The target is the large ribosomal subunit protein bL21 from Gammaproteobacteria: MQAIISSGGKQFKVGKGSKINVEKLNLNVGDKIIFDKVLAIIAENSNVIGKPHIEGASVDGKIIEQYRGEKVTIIKFKRRKHYKKKQGHRQNYTRVEILKIKDK

The starting binder is a nanobody: EVQLVESGGGLVQTGGSLRLSCTASGSDIILDVMGWYRQVPGTQYELVAGISLGGSTNYEDSVKGRFTISRDNAKNTLYLQMNSLKPEDTGMYYCAGVNLQELTVSWGQGTQVTVSS

Here is the predicted structure of the unmutated complex.
């Protein structure tokens, strides 16, 4: 059984034991989480598609890592005009292990 | 981006037949799983039938033996042949599909099926 879930505006295909990196969550390693934005459940004998989400469906996970990624610097270069802002981006994610897919 | 458009709904008497069609359009529109859903307004969506890209099918118990789902992958079209219709089959029928590569879900706007006694 697999599910498509949405977290942080991104979609993930998951099954029991899947490990996914989602947008940072303010939770501790070992904490449990419930993903309630389930877009689809795909199984051999049952395929359910949400509009946009399947009511009553959820996916249980456990936080296994909090990661702070490398900072990515975006530099704009123009002909001697003001550079108003140097933008830095840091890719932070929460690593989650999928424990269970609840189809209802 | 995939767009699904249903057709073939209408008013029919008990015991009658209808054939629904759902055409997918857009670029790169392979839908790995497709299905028909129905709803009476104010109720939850009910799965009617599903079909995989490989042709595996599943049906709700109340429609088994009466409805047949099929797909034409060359035309990106999903069909539902509905026979021996009953008043309880009345509802808005929706086509839905899932792209497993892009992890996207698409729904049509629906087509009304009304079965009179």
């Amino acid at each position: 059984m697999q599910a498509i879930i949405s977290s942080g505006g991104k979609q993930f295909k998951v099954g029991k034991g899947s490990k996914i990196n989602v947008e940072k969550l303010n939770l501790n390693v070992g904490d449990k989480i419930i993903f309630d934005k389930v877009l689809a459940i795909i199984a051999e004998n049952s395929n359910v598609i949400g509009k946009p989400h399947i009511e009553g469906a959820s996916v249980d996970g456990k936080i296994i890592e909090q990661y702070r990624g490398e900072k990515v610097t975006i530099i704009k270069f123009k002909r001697r005009k003001h550079y108003k802002k140097k933008q830095g981006h840091r890719q932070n994610y929460t690593r989650v292990e999928i424990l269970k897919i609840k189809d209802k | 981006e995939v767009q699904l458009v249903e057709s073939g709904g209408g008013l029919v008497q008990t015991g009658g037949s209808l054939r629904l069609s759902c055409t997918a359009s857009g670029s790169d529109i392979i839908l790995d799983v497709m299905g028909w859903y129905r709803q009476v307004p104010g109720t939850q969506y009910e799965l009617v039938a599903g079909i995989s890209l490989g042709g595996s099918t599943n049906y709700e118990d109340s429609v088994k033996g009466r409805f047949t789902i099929s797909r034409d992958n060359a035309k990106n079209t999903l069909y539902l042949q509905m026979n021996s219709l009953k008043p309880e089959d009345t509802g808005m029928y929706y086509c839905a599909g899932v792209n497993l590569q892009e992890l996207t879900v698409s729904w049509g706007q629906g087509t009304q099926v009304t079965v009179s006694s």

Every structure and effect described here comes from a structure prediction model, and no binding has been measured. Residues are numbered sequentially along each chain, not by an antibody scheme.

The site consists mostly of strands. The target offers nonpolar side chains at I4, F12, L39, A40, I42 and I49, along with polar ones such as Q11, K13, N45, N47 and K51. In the starting design, the binder's CDR3 lies against the strands, CDR1 meets target N47, and CDR2 meets target N45. The binder's framework adds hydrogen bonds through Y37, Q44, Y45 and W107. Each trial is made on the best design so far, called the baseline, and is compared with it.

Trial 1 combines G97K and L103F in CDR3. Binder G97 only grazes target I49, while L103 rests on target I4, Q11, F12 and K13. The predicted effect is negative, and the baseline stands. The model cannot place the variant reliably, so there are no new contacts to read. Both mutations add bulk, and either could crowd the interface.

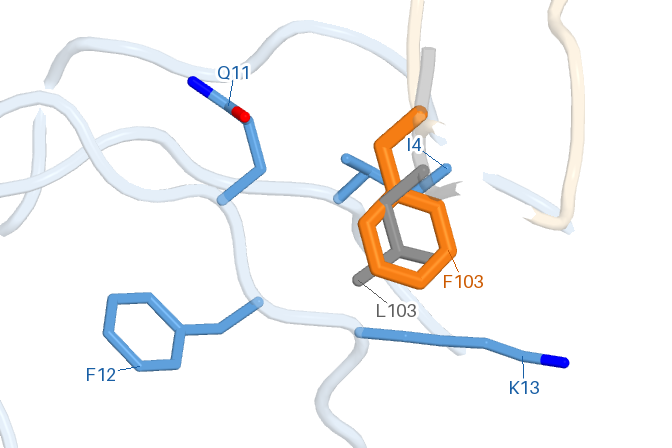
L103F beside target I4, Q11, F12 and K13, with the old side chain gray, the new one orange and target residues blue. Dashes in these pictures mark polar contacts in a single prediction; some don't hold up in repeat predictions, and the text doesn't count them.

Trial 2 pairs V33I in CDR1 with N58T in CDR2. The valine touches target N47, and the asparagine touches target N45. The pair is computed to be favorable, and both mutations enter the baseline. Binder I33 keeps N47 and also reaches target I42, while T58 still meets N45. Extending a nonpolar side chain toward an isoleucine is a plausible gain, although the credit cannot be divided between the two mutations.

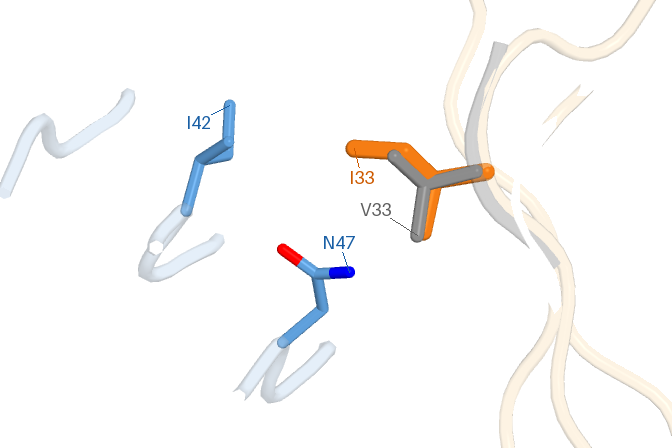
V33I with target I42 and N47.

Trial 3 makes V98S and L100V in CDR3. Binder V98 sits against target I49, and L100 now only brushes target I4, K13 and I42. The predicted effect is strongly negative, so neither is kept. No dependable binding arrangement emerges. Serine may be too small and polar to cover I49, though shortening residue 100 could also matter.

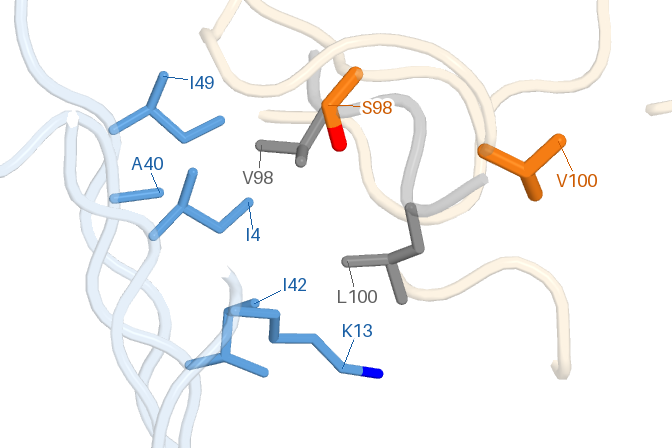
V98S and L100V, laid onto the baseline pose, with target I4, K13, A40, I42 and I49.

Trial 4 is L103G alone, removing the side chain that lies across target I4, Q11, F12 and K13. This is computed to be highly unfavorable and is discarded. The binder's placement becomes uncertain. Leucine probably serves as an anchor here, and glycine both gives up that packing and makes the loop more flexible.

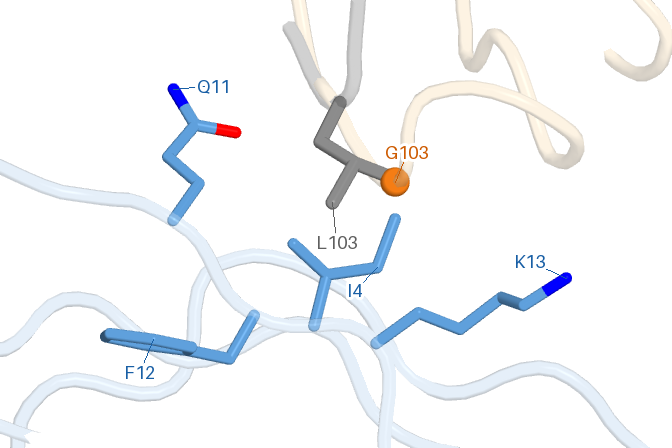
L103G with target I4, Q11, F12 and K13.

Trial 5 joins V98S to V105L. Both CDR3 valines contact target I49, and V105 also contacts target L39. The baseline stays, as the predicted effect is strongly negative. The modelled complex is too uncertain to interpret. V98S is shared with trial 3, which casts suspicion on serine, but neither trial isolates it.

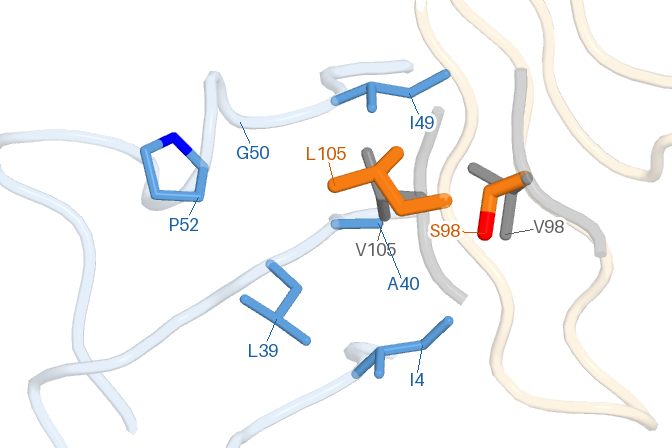
V98S and V105L with target I4, L39, A40, I49, G50 and P52.

Trial 6 introduces L103I and V105L. The original leucine covers target I4 and Q11 through K13, and the valine covers target L39 and I49. Together the mutations are computed to be very unfavorable, and both are dropped. The model finds no convincing placement. Since both positions remain hydrophobic, the likely problem is shape: isoleucine branches nearer the backbone than leucine, and leucine is longer than valine.

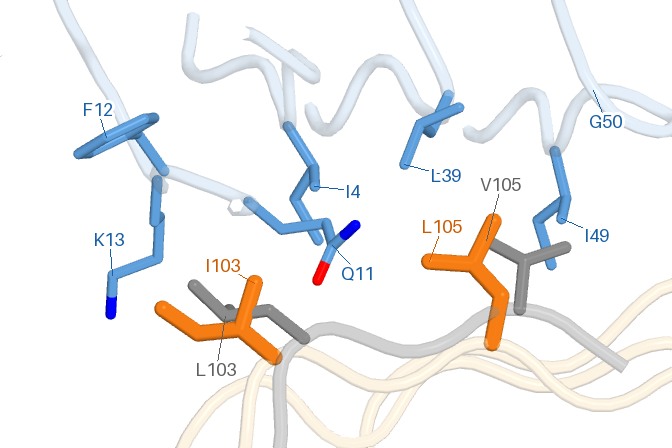
L103I and V105L with target I4, Q11, F12, K13, L39 and I49.

Trial 7 tests L100R, replacing a leucine in light contact with target I4, K13 and I42. The predicted effect is strongly negative, and leucine stays. Arginine finds no stable partner on the target. Elsewhere, binder D32 gains a salt bridge to target K13, and binder I33 gains packing on target V48 and I49. However, binder Q44 loses its hydrogen bond to target E55, V105 leaves target L39, and W107 leaves target I49. The interface appears to shift, with the new contacts failing to repay the losses.

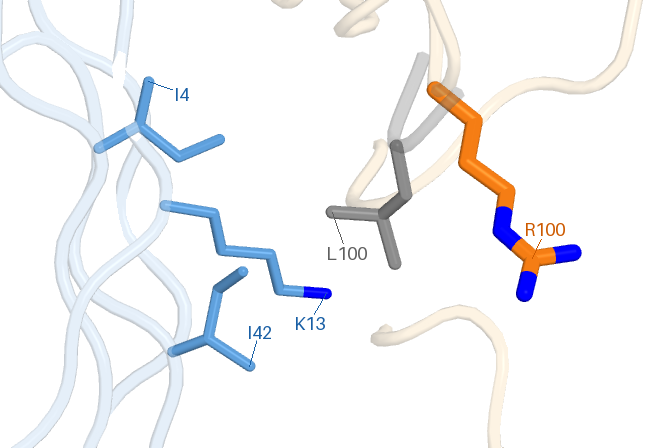
L100R with target I4, K13 and I42.

Trial 8 makes I33H, where the binder's isoleucine leans on target I42 and N47. The mutation is computed to be unfavorable and is not retained. Histidine keeps both contacts and adds a hydrogen bond to N47, so the contacts alone do not explain the result. One possibility is that shielding a polar ring from water costs more than the bond returns.

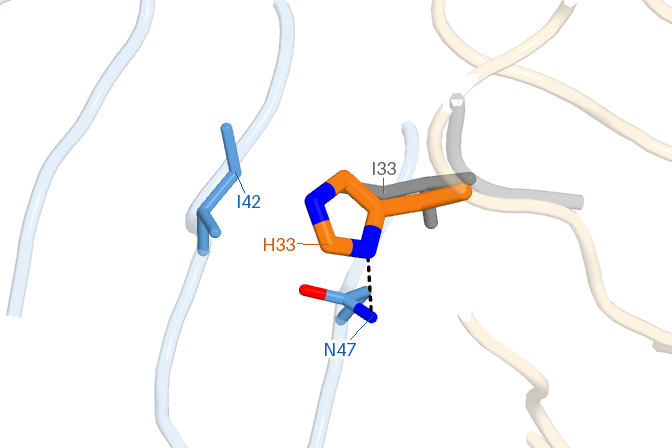
I33H with target I42 and N47.

Trial 9 puts I33Y at the same position, again replacing the isoleucine against target I42 and N47. Here the predicted effect is strongly negative, leaving the baseline unchanged. Tyrosine touches N47 but loses I42, and the hydrogen bond from binder Q44 to target E55 disappears. The large ring may fit poorly enough to displace the binder.

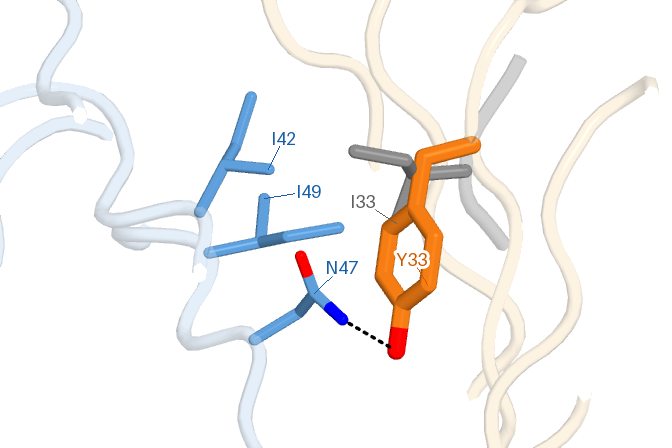
I33Y with target I42, N47 and I49.

Trial 10 is V98L, lengthening a CDR3 side chain that rests on target I49. The predicted effect is positive, and L98 joins the baseline. Leucine keeps I49 and extends to target I4 and I42, although binder V105 loses contact with target L39. The extra reach probably lets one nonpolar side chain tie these target isoleucines together.

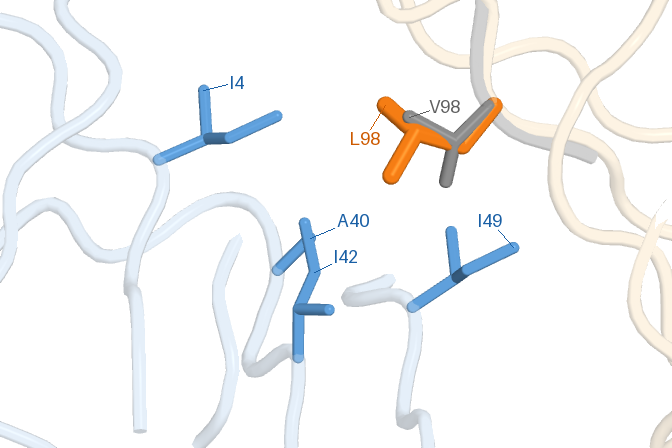
V98L with target I4, A40, I42 and I49.

Trial 11 combines T58K and L103Y. In this baseline, binder T58 skims target N45 and S46, while L103 holds its place on target I4, Q11, F12 and K13. The combination is computed to be highly unfavorable and is set aside. It yields no trustworthy pose. As in trial 1, an aromatic ring at 103 may be the wrong shape, but each case also introduces a lysine that could be responsible.

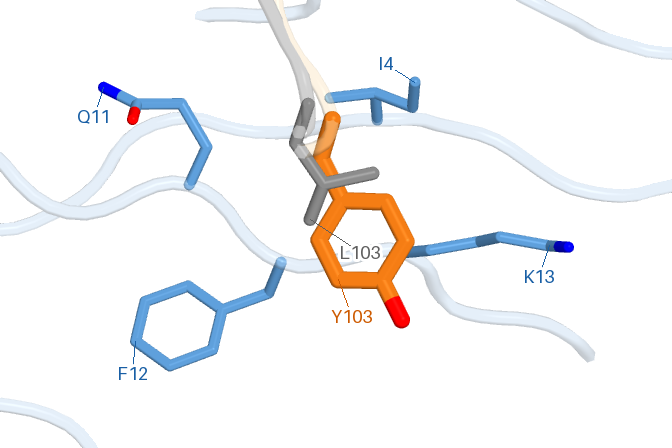
L103Y with target I4, Q11, F12 and K13.

Trial 12 makes T58A and L98K. The threonine lies loosely by target N45 and S46, and the leucine sits among target I4, I42 and I49. A strongly negative predicted effect rules out the pair. The binder has no reliable position. Placing a charge among isoleucines is the likelier cause, though T58A is not tested separately.

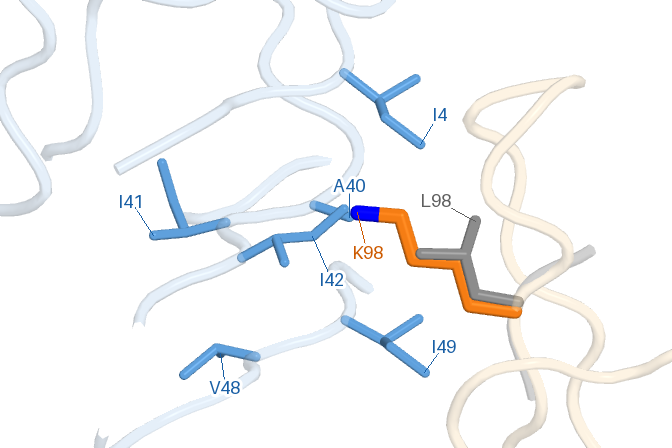
L98K, laid onto the baseline pose, with target I4, A40, I41, I42, V48 and I49.

Trial 13 couples I33Y with T58I. Binder I33 contacts target I42 and N47, whereas T58 has only a slight hold on target N45 and S46. The result is computed to be very unfavorable, and neither mutation carries forward. Binder I58 packs against N45 and S46, but Y33 again loses I42. Binder L98 trades target I49 for A40, V105 regains target L39, and Y37 gains a hydrogen bond to the target N47 backbone. Given trial 9, tyrosine is the probable liability, and the added contacts do not rescue it.

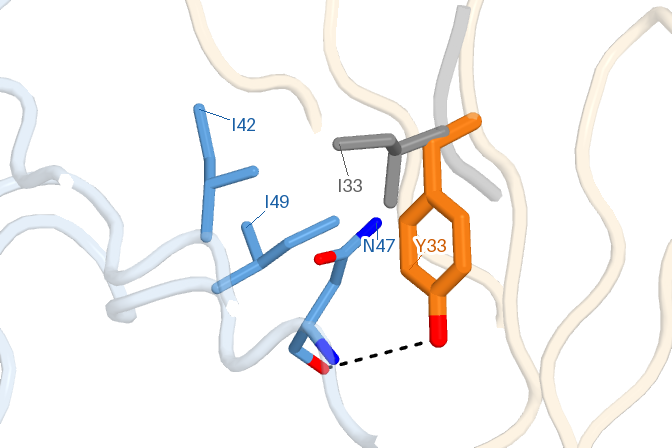
I33Y with target I42, N47 and I49.

Trial 14 tests G54R in CDR2, at a glycine with no lasting target contact. The predicted effect is essentially neutral, and the baseline keeps glycine. Arginine makes no lasting contact either, and presumably stays in solvent, where its size and charge matter little.

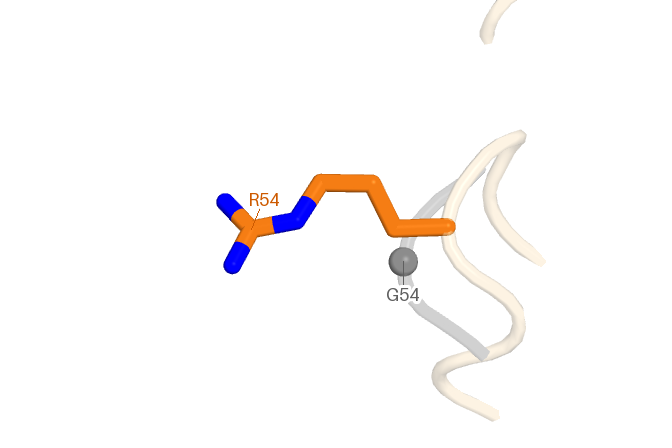
G54R, with no target residue near enough to be drawn.

Trial 15 brings G97D and L98R into CDR3. The glycine just reaches target I49, and the leucine spans target I4, I42 and I49. These mutations are computed to be highly unfavorable and are rejected. The model cannot settle on a complex. Both new side chains are charged, and this nonpolar surface probably offers nothing to replace the water they would shed.

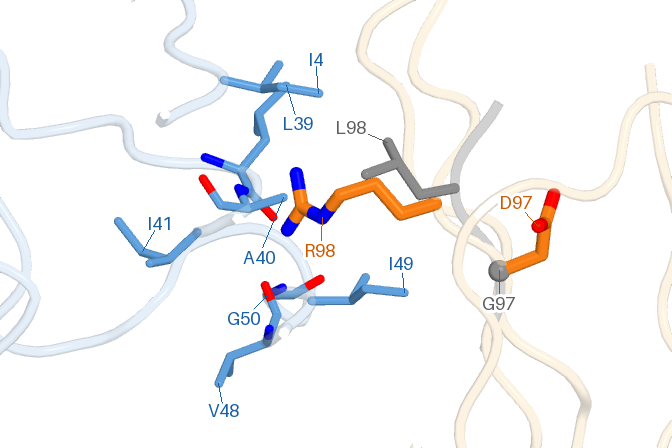
G97D and L98R, laid onto the baseline pose, with target I4, L39, A40, V48 and I49.

Trial 16 is A96V, at a CDR3 alanine whose methyl group meets target I49. The predicted effect is strongly negative, so alanine remains. No credible pose is obtained. Binder Y37, L98, V105 and W107 also gather around I49, and there may be no room for a branched side chain at 96.

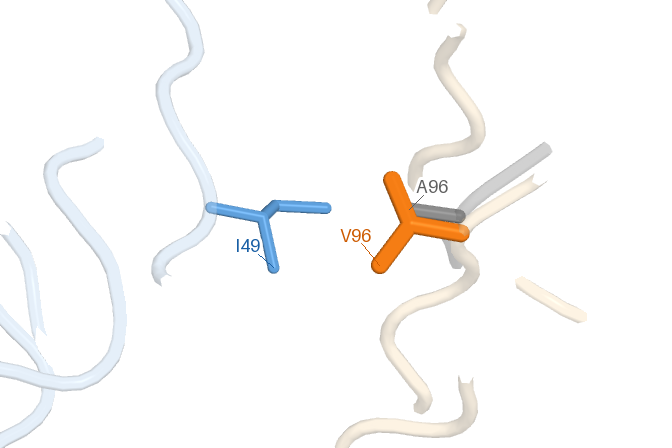
A96V with target I49.

Trial 17 combines S52T in CDR2 with N99S in CDR3. Neither original residue has a persistent contact with the target. The pair is computed to be favorable and becomes part of the baseline. Binder T52 lightly touches target N47, and S99 has no steady partner. The larger changes occur elsewhere: binder L98 adds target A40, and V105 gains target L39 and P52. The benefit may be indirect, through a better seating of CDR3, and cannot be assigned to either mutation alone.

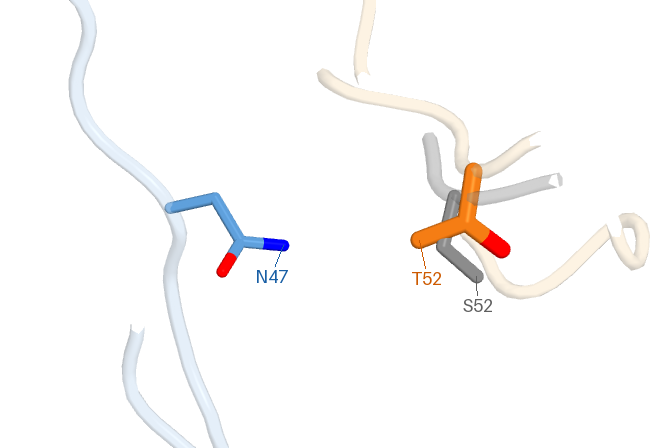
S52T with target N47.

Trial 18 makes L98Q and L103S. Binder L98 now covers target I4, A40, I42 and I49, and L103 covers target I4, Q11, F12 and K13. The predicted effect is strongly negative, and both leucines stay. The variant cannot be positioned with confidence, probably because polar side chains replace much of the nonpolar surface of CDR3.

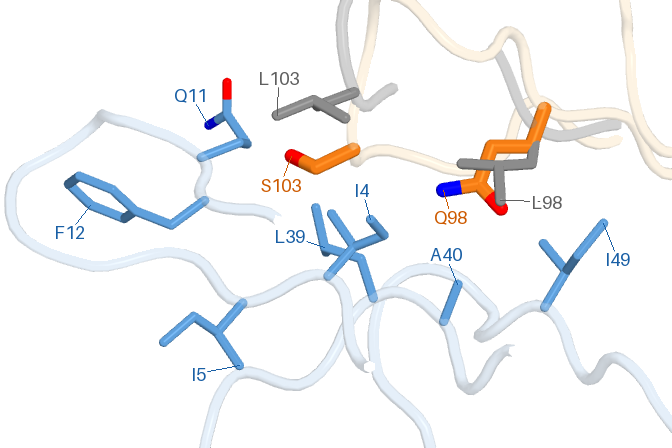
L98Q and L103S, laid onto the baseline pose, with target I4, Q11, F12, L39, A40 and I49.

The best design overall is the baseline from trial 17, carrying V33I, S52T, N58T, V98L and N99S. It is computed to be far more favorable than the start, and its interface is predicted with confidence.

Its sequence is: EVQLVESGGGLVQTGGSLRLSCTASGSDIILDIMGWYRQVPGTQYELVAGITLGGSTTYEDSVKGRFTISRDNAKNTLYLQMNSLKPEDTGMYYCAGLSLQELTVSWGQGTQVTVSS

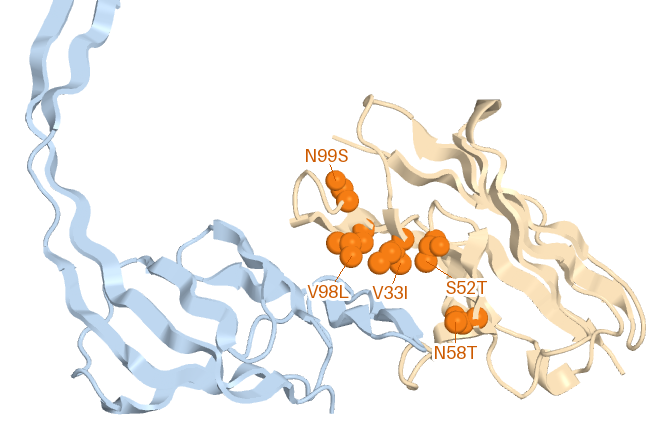
The whole final complex, with the target pale blue, the binder pale orange and the side chains that differ from the start as orange spheres.

For this target, the predictions favor closely fitted aliphatic side chains in CDR3. Binder L98 spans target I4, A40, I42 and I49, while L103 covers target I4 and Q11 through K13. Binder A96 supplies a small contact with target I49, and V105 meets target L39, I49 and P52. In CDR1, isoleucine is the preferred residue tried at 33, where it contacts target I42 and N47. The binder's T52, T58 and S99 belong to favorable pairs, but their individual value is unresolved.

Framework aromatics complete the modelled interface, although no trial varies them. Binder Y37 and W107 pack against target I49 and form hydrogen bonds to the backbone of I49 and G50 respectively, and Y45 both packs against and hydrogen bonds to target K51.

The predictions disfavor valine at binder position 96, histidine or tyrosine at 33, arginine at 100 and glycine at 103. With less certainty, because the evidence comes from paired mutations, they also argue against charge at 97, polar or charged residues at 98, leucine at 105, and the other replacements tried for L103.